The target is a DUF3343 domain-containing protein from Clostridium, or possibly a single domain of it. The binder, an antibody Fv, meets it at a site where helices and loops present a mixture of charged, polar and hydrophobic side chains.

Target sequence: MDKYYILVFNNTHEAMKAESVCKSEKIKPTMMPTPSYITKSCGISLKVDEIQFKNVKELINNEKFTIKSIYLKDKTSYCEVSI

Starting binder: VH: QVQLTESGPGLVAPSQSLSITCTVSGFSLSDYSVHWVRQPPGKGLEWLVVIESGGSTYYNSALKSRLSISKDNSKSQVFLKMNSLQTDDTAMYYCARLTLETYWGQGTTLTVSS VL: DIELTQSPATLSVTPGDSVSLSCRASQSIYSYLHWYQQKSHESPRLLIKYASTLESGIPSRFSGSGSGTDFTLSINSVETEDFGMYFCQQPYSYPRTFGGGTKLEIK

Here is the predicted structure of the unmutated complex.
Amino acid sequence: MDKYYILVFNNTHEAMKAESVCKSEKIKPTMMPTPSYITKSCGISLKVDEIQFKNVKELINNEKFTIKSIYLKDKTSYCEVSI
Amino acid sequence: QVQLTESGPGLVAPSQSLSITCTVSGFSLSDYSVHWVRQPPGKGLEWLVVIESGGSTYYNSALKSRLSISKDNSKSQVFLKMNSLQTDDTAMYYCARLTLETYWGQGTTLTVSS
Amino acid sequence: DIELTQSPATLSVTPGDSVSLSCRASQSIYSYLHWYQQKSHESPRLLIKYASTLESGIPSRFSGSGSGTDFTLSINSVETEDFGMYFCQQPYSYPRTFGGGTKLEIK
């Protein structure tokens, strides 16, 4: 699918913790540059496949790591999403 | 709109057990953790326990032997039990969702008295 | 367990003063510290999350700083509605813990 989620962070520590937690849960996020239209955030974001997002959402909602925001990329469009 | 509401017995005798229910709306217990926090009159906040979306639980170390937590996702209810109540368990008891956006119940008062 | 030590226990000020409240953790919690306000007969209100992020709807006179073990909540030009209790809380690990609180009261 062309859909995926982008996790955006306030700082590098948040991004590193998120990646570490995801890996310990057998989730393989992909590091990517933060899209240029997102400001006042860490320059590193995590890409999460649509299939894996349910598991990632569970980790965030159980306070295993924190994020600034989440974007859904759908082909040519981006939108911020709430969980 | 997210809401949490505590309900409990109000007054309980020493050595008895407490059972308090947190009823939630506006979100699913299969998606979020719910915490219990208490506050004795005129004192600070004391974290008690959490039940996570998947059912994992973590307890206040000093109270672990007396506490249990469970939930019923289909009824949107979280249940707190505390055994062997003492007068110093008198407090306001809150349930809360403490993730990205925080929500607290209004609290329910428990008085432990003869 | 991570202990949070708040100081001072009580802070007496006149409206218009600027103040700082301290919270110290027994081990590094990085930026994983929240600040709550509690007025009499109310549920706690989140002011600052993750050391320095102002919660939506909180006046800009509140700010947070610090990382590791030493954290500060600052109130620039205290208003009469700011009097009450302030608690720090760590969301770094379980069990979650609160500091003992600082009472902000009118001088």

Every structure and binding outcome here comes from computation, not from measurement. Numbering runs sequentially along each chain. Binder residues are marked VH or VL, and unmarked residues belong to the target. Each trial alters the template, meaning the best design so far, and is compared with it.

## Trial 1

VH S53, in CDR-H2, hydrogen-bonds to E58 and N62. How would you rate the predicted effect of VH S53T on binding?

Neutral, most likely, so the template stands. The pose shifts, and the threonine only grazes both residues. VH Y32 loses its contacts with N61 and I83, while the backbones of VH D31 and VH S33 gain hydrogen bonds to N62. Gains and losses may roughly cancel.

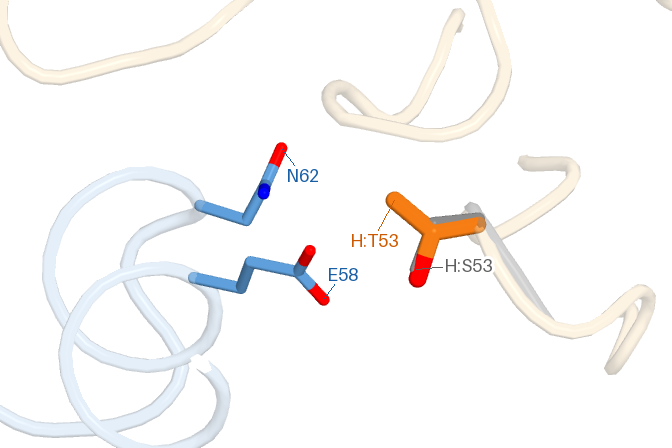
VH S53T near E58 and N62, with the old binder overlaid on the new pose, the old side chain gray, the new one orange and target residues blue. These views use one predicted model apiece and draw its polar contacts as dashes; the text follows the consensus of the predictions, so the two can differ.

## Trial 2

VH T99, in CDR-H3, hydrogen-bonds to the backbone of I60 and, through its own backbone, to E63. Does VH T99S strengthen predicted binding?

Yes, it does, and the change enters the template. Serine keeps the bond to E63 but loses the one to I60, so the contacts do not explain the gain. Shedding a methyl group may ease a tight fit.

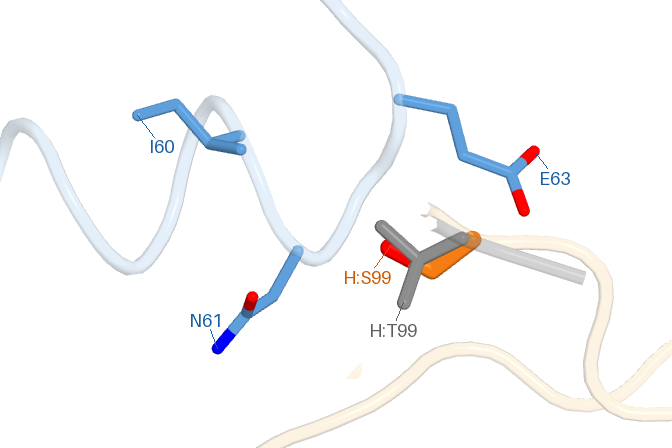
VH T99S with I60, N61 and E63.

## Trial 3

VH S53 hydrogen-bonds to E58 and N62, VH Y58 to K64, and the backbone of VL Y92 in CDR-L3 to K17. How would you characterise the outcome of VH S53K/Y58F with VL Y92T?

Predicted binding is severely impaired, and the template stays. The complex cannot be modelled with confidence. Lysine may be too long for serine's place, and phenylalanine lacks a hydroxyl to offer K64, but no single change can be blamed.

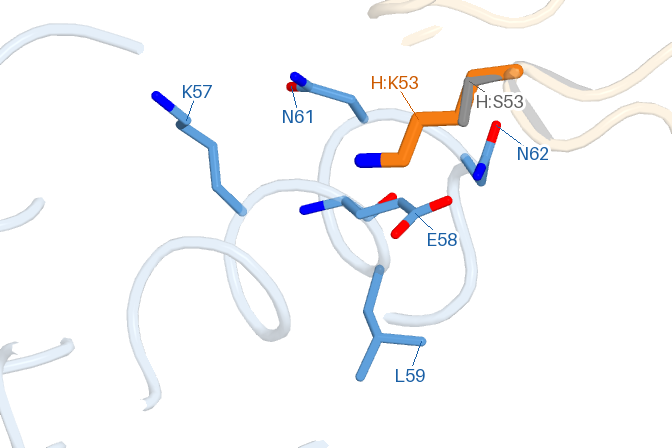
VH S53K overlaid on the template's pose near E58, N61 and N62.

## Trial 4

VH E52, in CDR-H2, rests against N62 and forms a salt bridge with K64. Would you expect VH E52Y to help the binder engage the target?

No, it should hinder engagement badly, and it is dropped. No reliable pose emerges. Tyrosine cannot supply a negative charge to pair with K64, which is the likely cost.

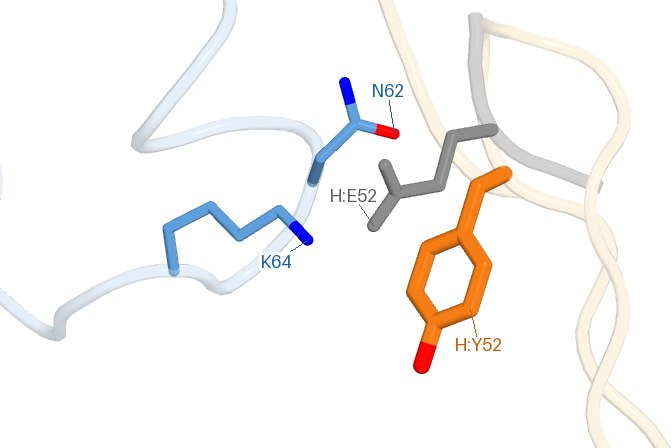
VH E52Y with N62 and K64.

## Trial 5

VH G54, in CDR-H2, makes only glancing contact with E58. How would you rate VH G54R?

Beneficial, most likely, and it joins the template. In the model, arginine forms salt bridges with E25 and E58 and lies against N55. Nearby contacts with N61 and N62 also rearrange. The long, positive side chain probably helps by reaching acidic groups that glycine leaves unused.

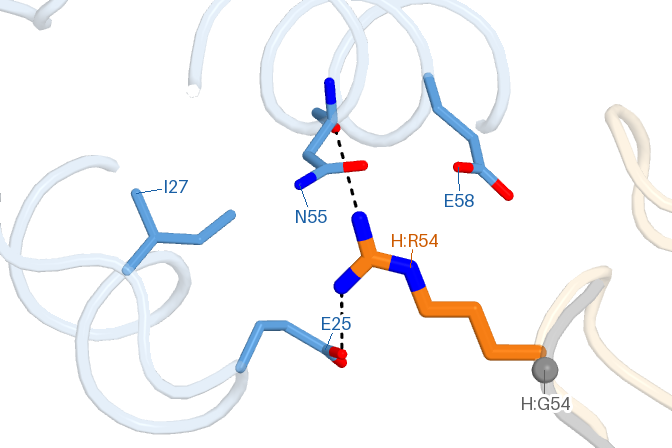
VH G54R with E25, N55 and E58, the old binder overlaid on the new pose.

## Trial 6

The backbone of VH S33, in CDR-H1, hydrogen-bonds to N62. In CDR-L1, VL Y30 leans on H13 and VL H34 hydrogen-bonds to E63. Does VH S33K with VL Y30W/H34Y strengthen predicted binding?

No, it gets much weaker, and the template is unchanged. The binder has no dependable placement. All three replacements are larger, so crowding is plausible, though their effects cannot be separated.

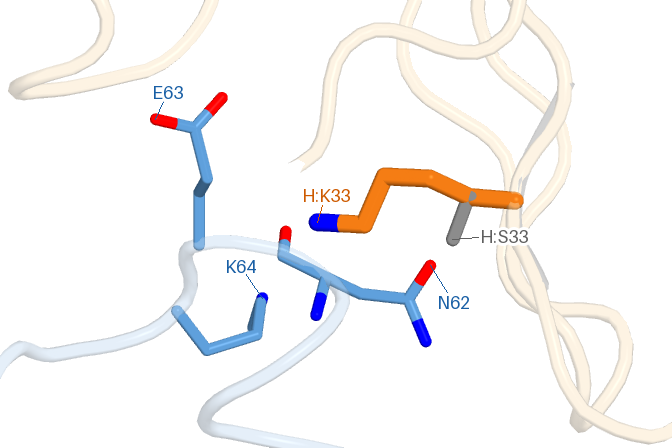
VH S33K overlaid on the template's pose near N62, E63 and K64.

## Trial 7

VH E101, in CDR-H3, has no consistent contact with the target. How would you characterise the outcome of VH E101I?

Predicted binding is impaired, so the change is left out. Isoleucine makes no consistent contact either. Elsewhere, some contacts with N61 and N62 are exchanged for others, and VH R54 loses its salt bridge to E25. Any effect is presumably indirect, perhaps through the shape of the loop.

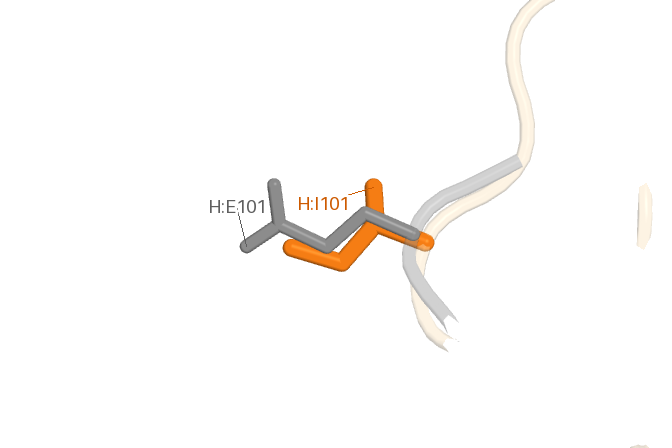
VH E101I, with the old binder overlaid on the new pose and no target residue near enough to draw.

## Trial 8

VH S33 bonds to N62 through its backbone, VH R54 pairs with E25 and E58, and VH L98 in CDR-H3 brushes N62 and E63. Would you expect VH S33R/R54S/L98I to help engagement?

No, it should hinder it greatly, and the set is discarded. The modelled pose is too uncertain to read. Losing the salt bridges and adding bulk at VH position 33 could both contribute.

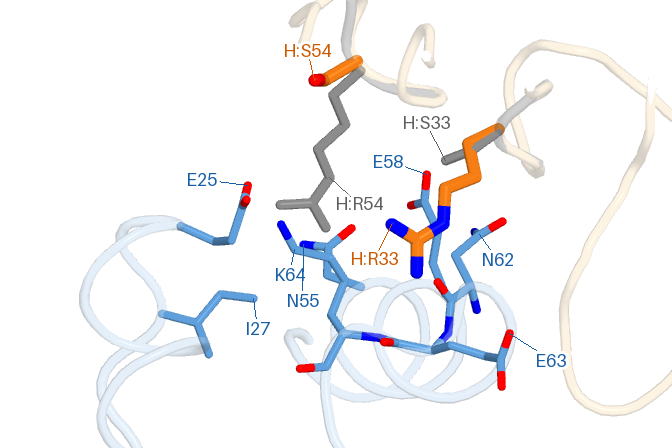
VH S33R/R54S overlaid on the template's pose near E25, E58, N62 and E63.

## Trial 9

VH Y32, in CDR-H1, touches N61 and N62 only lightly in this template. How would you rate VH Y32K?

Very harmful, most likely, so tyrosine stays. No trustworthy pose is found, and the light contacts do not account for so large a loss. The ring may support the loop or fill space in a way that a flexible, charged side chain cannot.

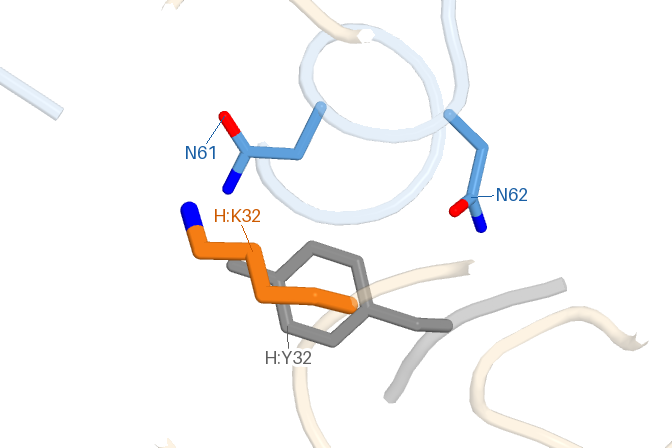
VH Y32K with N61 and N62.

## Trial 10

VH R54 forms salt bridges with E25 and E58 and lies against N55. Does VH R54L strengthen predicted binding?

No, it gets weaker, and arginine is retained. Leucine merely skims E25, and VH S53 loses its hydrogen bond to E58. Together with trial 5, this suggests that the position benefits from charge and reach, not simply from having a side chain.

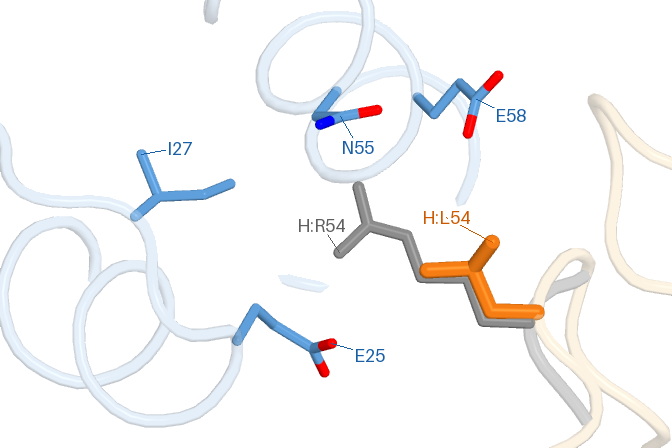
VH R54L with E25, N55 and E58.

## Trial 11

VH S33 has its backbone bond to N62, and VH R54 its salt bridges to E25 and E58. VL Y32, in CDR-L1, sits against H13, K17 and T66. How would you characterise the outcome of VH S33Q/R54Y with VL Y32S?

Predicted binding is heavily impaired, and nothing carries forward. No convincing pose results. The set removes both a positive charge and an aromatic surface, and it again enlarges VH position 33, so the cause is unresolved.

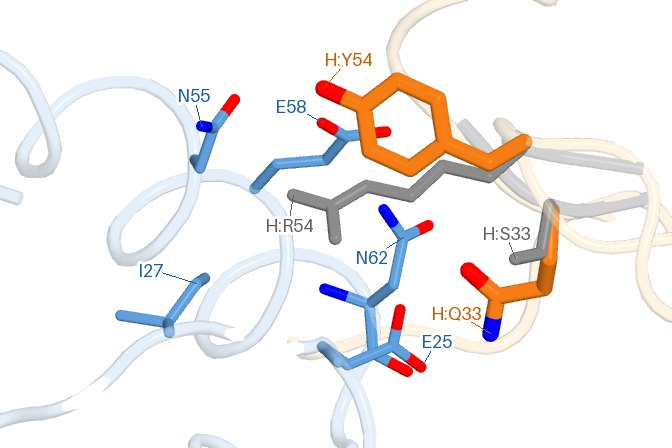
VH S33Q/R54Y overlaid on the template's pose near E25, N55, E58 and N62.

## Trial 12

VH S53 now hydrogen-bonds to E58, VH L98 brushes N62 and E63, and VH E101 has no lasting target contact. Would you expect VH S53T/L98W/E101I to help engagement?

Yes, it should help, and all three changes enter the template. The pose shifts, and VH T53 nestles against E58 and N62, hydrogen-bonding to both. VH W98 only grazes N61 and E63, and VH I101 still has no steady partner. VH Y32 regains its contacts with N61 and I83, while VH R54 lets go of E25.

Tried alone on earlier templates, VH S53T is predicted to be neutral and VH E101I harmful, and VH L98W has no trial of its own. The credit therefore belongs to the combination, which may seat the loops more favorably.

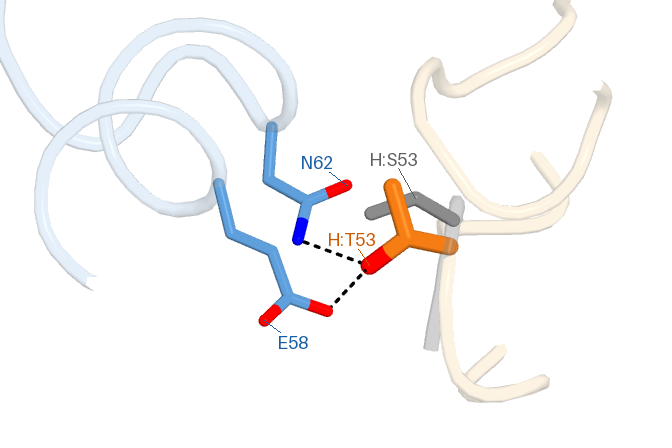
VH S53T with E58 and N62, the old binder overlaid on the new pose.

## Trial 13

VL Y30 leans on H13. How would you rate VL Y30M?

Neutral, most likely, and the template keeps tyrosine. Methionine makes no steady contact with the target, which suggests that this ring's contact with H13 contributes little.

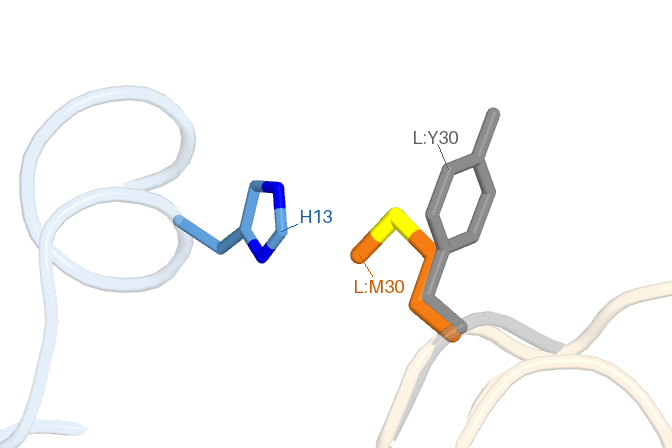
VL Y30M with H13.

## Trial 14

VH E52 still rests against N62 and pairs with K64. Does VH E52L strengthen predicted binding?

No, it gets far weaker, and glutamate stays. Leucine preserves the packing against N62 but loses the salt bridge. New hydrogen bonds from VH Y58 to K64 and from the VL Y92 backbone to K17 do not make up for it. As in trial 4, the missing negative charge is the likeliest reason.

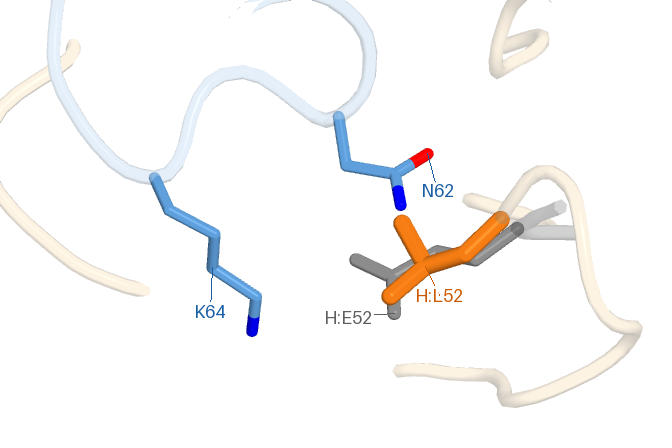
VH E52L with N62 and K64.

## Trial 15

VH L100, in CDR-H3, fits against I60, I67 and I83. How would you characterise the outcome of VH L100P?

Predicted binding is impaired, so leucine remains. Proline reaches only I83, and VH Y32 loses its bond to that residue's backbone, although VH S99 and VL Y50 pick up hydrogen bonds. The short ring probably covers too little of this hydrophobic patch and may also constrain the loop.

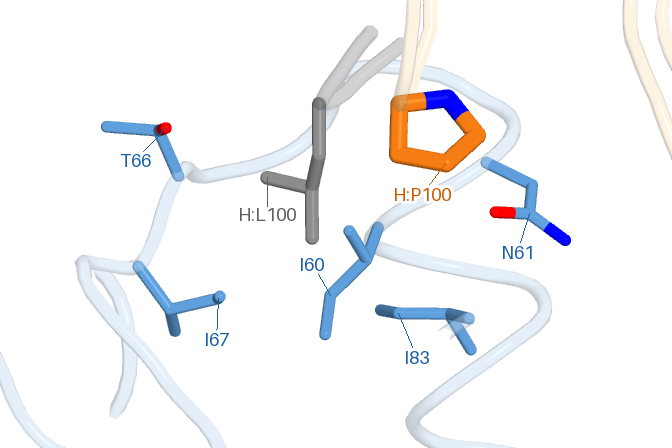
VH L100P with I60, I67 and I83.

## Trial 16

VH Y32 now lies against N61 and hydrogen-bonds to the backbone of I83. Would you expect VH Y32D to help engagement?

No, it should hinder it severely, and it is rejected. The pose cannot be predicted reliably. Aspartate lacks the ring's surface and the reach of its hydroxyl. Since lysine also fares badly here, the sign of the charge seems to matter less than the loss of tyrosine.

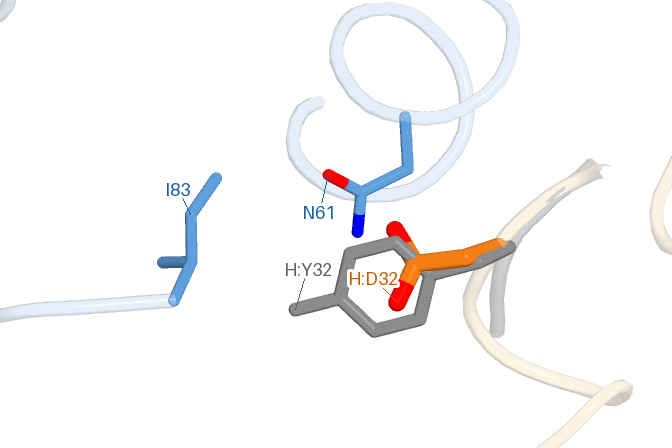
VH Y32D overlaid on the template's pose near N61 and I83.

## Trial 17

VL R96, in CDR-L3, forms a salt bridge with E63. How would you rate VL R96Y?

Harmful, most likely, and arginine is kept. Tyrosine still hydrogen-bonds to E63 in the model, but a neutral hydroxyl appears to be a poorer partner for the carboxylate than a positive charge.

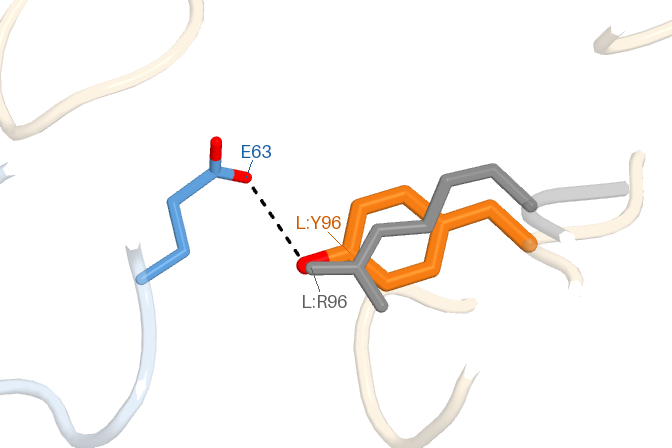
VL R96Y with E63.

## Trial 18

VH Y32 contacts N61 and I83, VH H35 in CDR-H1 hydrogen-bonds to E63, and VH S99 now touches and hydrogen-bonds to N61. Does VH Y32M/H35Y/S99A strengthen predicted binding?

No, it gets much weaker, and the template holds. Methionine still lies against N61 but loses the bond to I83, the new tyrosine has no stable target contact, and alanine barely reaches N61. Each position gives up a hydrogen bond. The combined loss probably outweighs the contacts gained elsewhere, including one from VL H34 to E63.

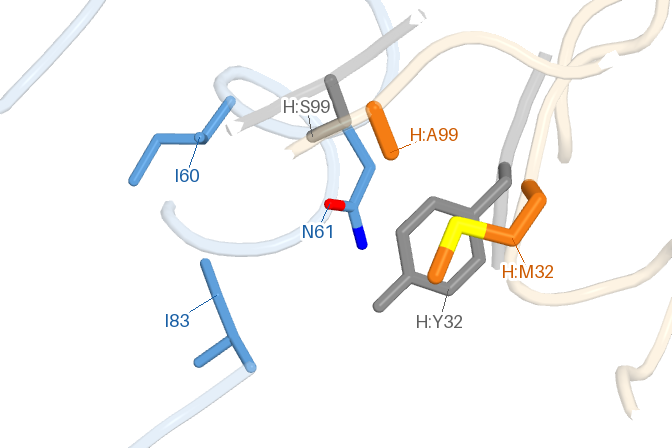
VH Y32M/S99A with I60, N61 and I83.

## The resulting design

The best design overall comes from trial 12 and carries VH S53T/G54R/L98W/T99S/E101I, with VL unchanged. Its interface is modelled with confidence, and it is predicted to bind far better than the starting binder.

Final binder: VH: QVQLTESGPGLVAPSQSLSITCTVSGFSLSDYSVHWVRQPPGKGLEWLVVIETRGSTYYNSALKSRLSISKDNSKSQVFLKMNSLQTDDTAMYYCARWSLITYWGQGTTLTVSS VL: DIELTQSPATLSVTPGDSVSLSCRASQSIYSYLHWYQQKSHESPRLLIKYASTLESGIPSRFSGSGSGTDFTLSINSVETEDFGMYFCQQPYSYPRTFGGGTKLEIK

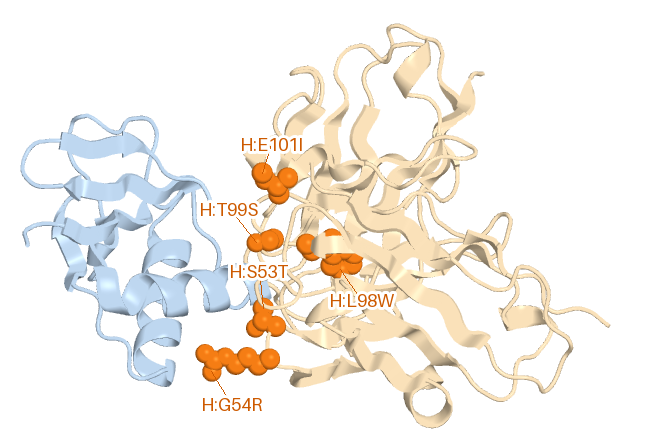
The whole final complex, with the target pale blue, the binder pale orange and side chains that differ from the start as orange spheres.

## What this target wants

The predictions favor complementary charges along the stretch from E58 to K64: an acid at VH position 52 for K64, arginine at VH position 54 for E58, and arginine at VL position 96 for E63. Uncharged replacements tried alone at these positions all weaken predicted binding. VH H35 and VL Y94 add hydrogen bonds to E63.

Around N61 and N62, the models favor small hydroxyl side chains at VH positions 33, 53 and 99, although the evidence for position 33 comes only from combined changes. They also favor tyrosine at VH position 32, spanning N61 and the I83 backbone, and leucine at VH position 100 to cover I60, I67 and I83. VH T53, W98 and I101 are supported only as a group, while VL position 30 appears tolerant.

The predictions argue against removing the charge partners, putting a charge at VH position 32 or placing proline at VH position 100. They also suggest caution with long side chains at VH positions 33 and 53.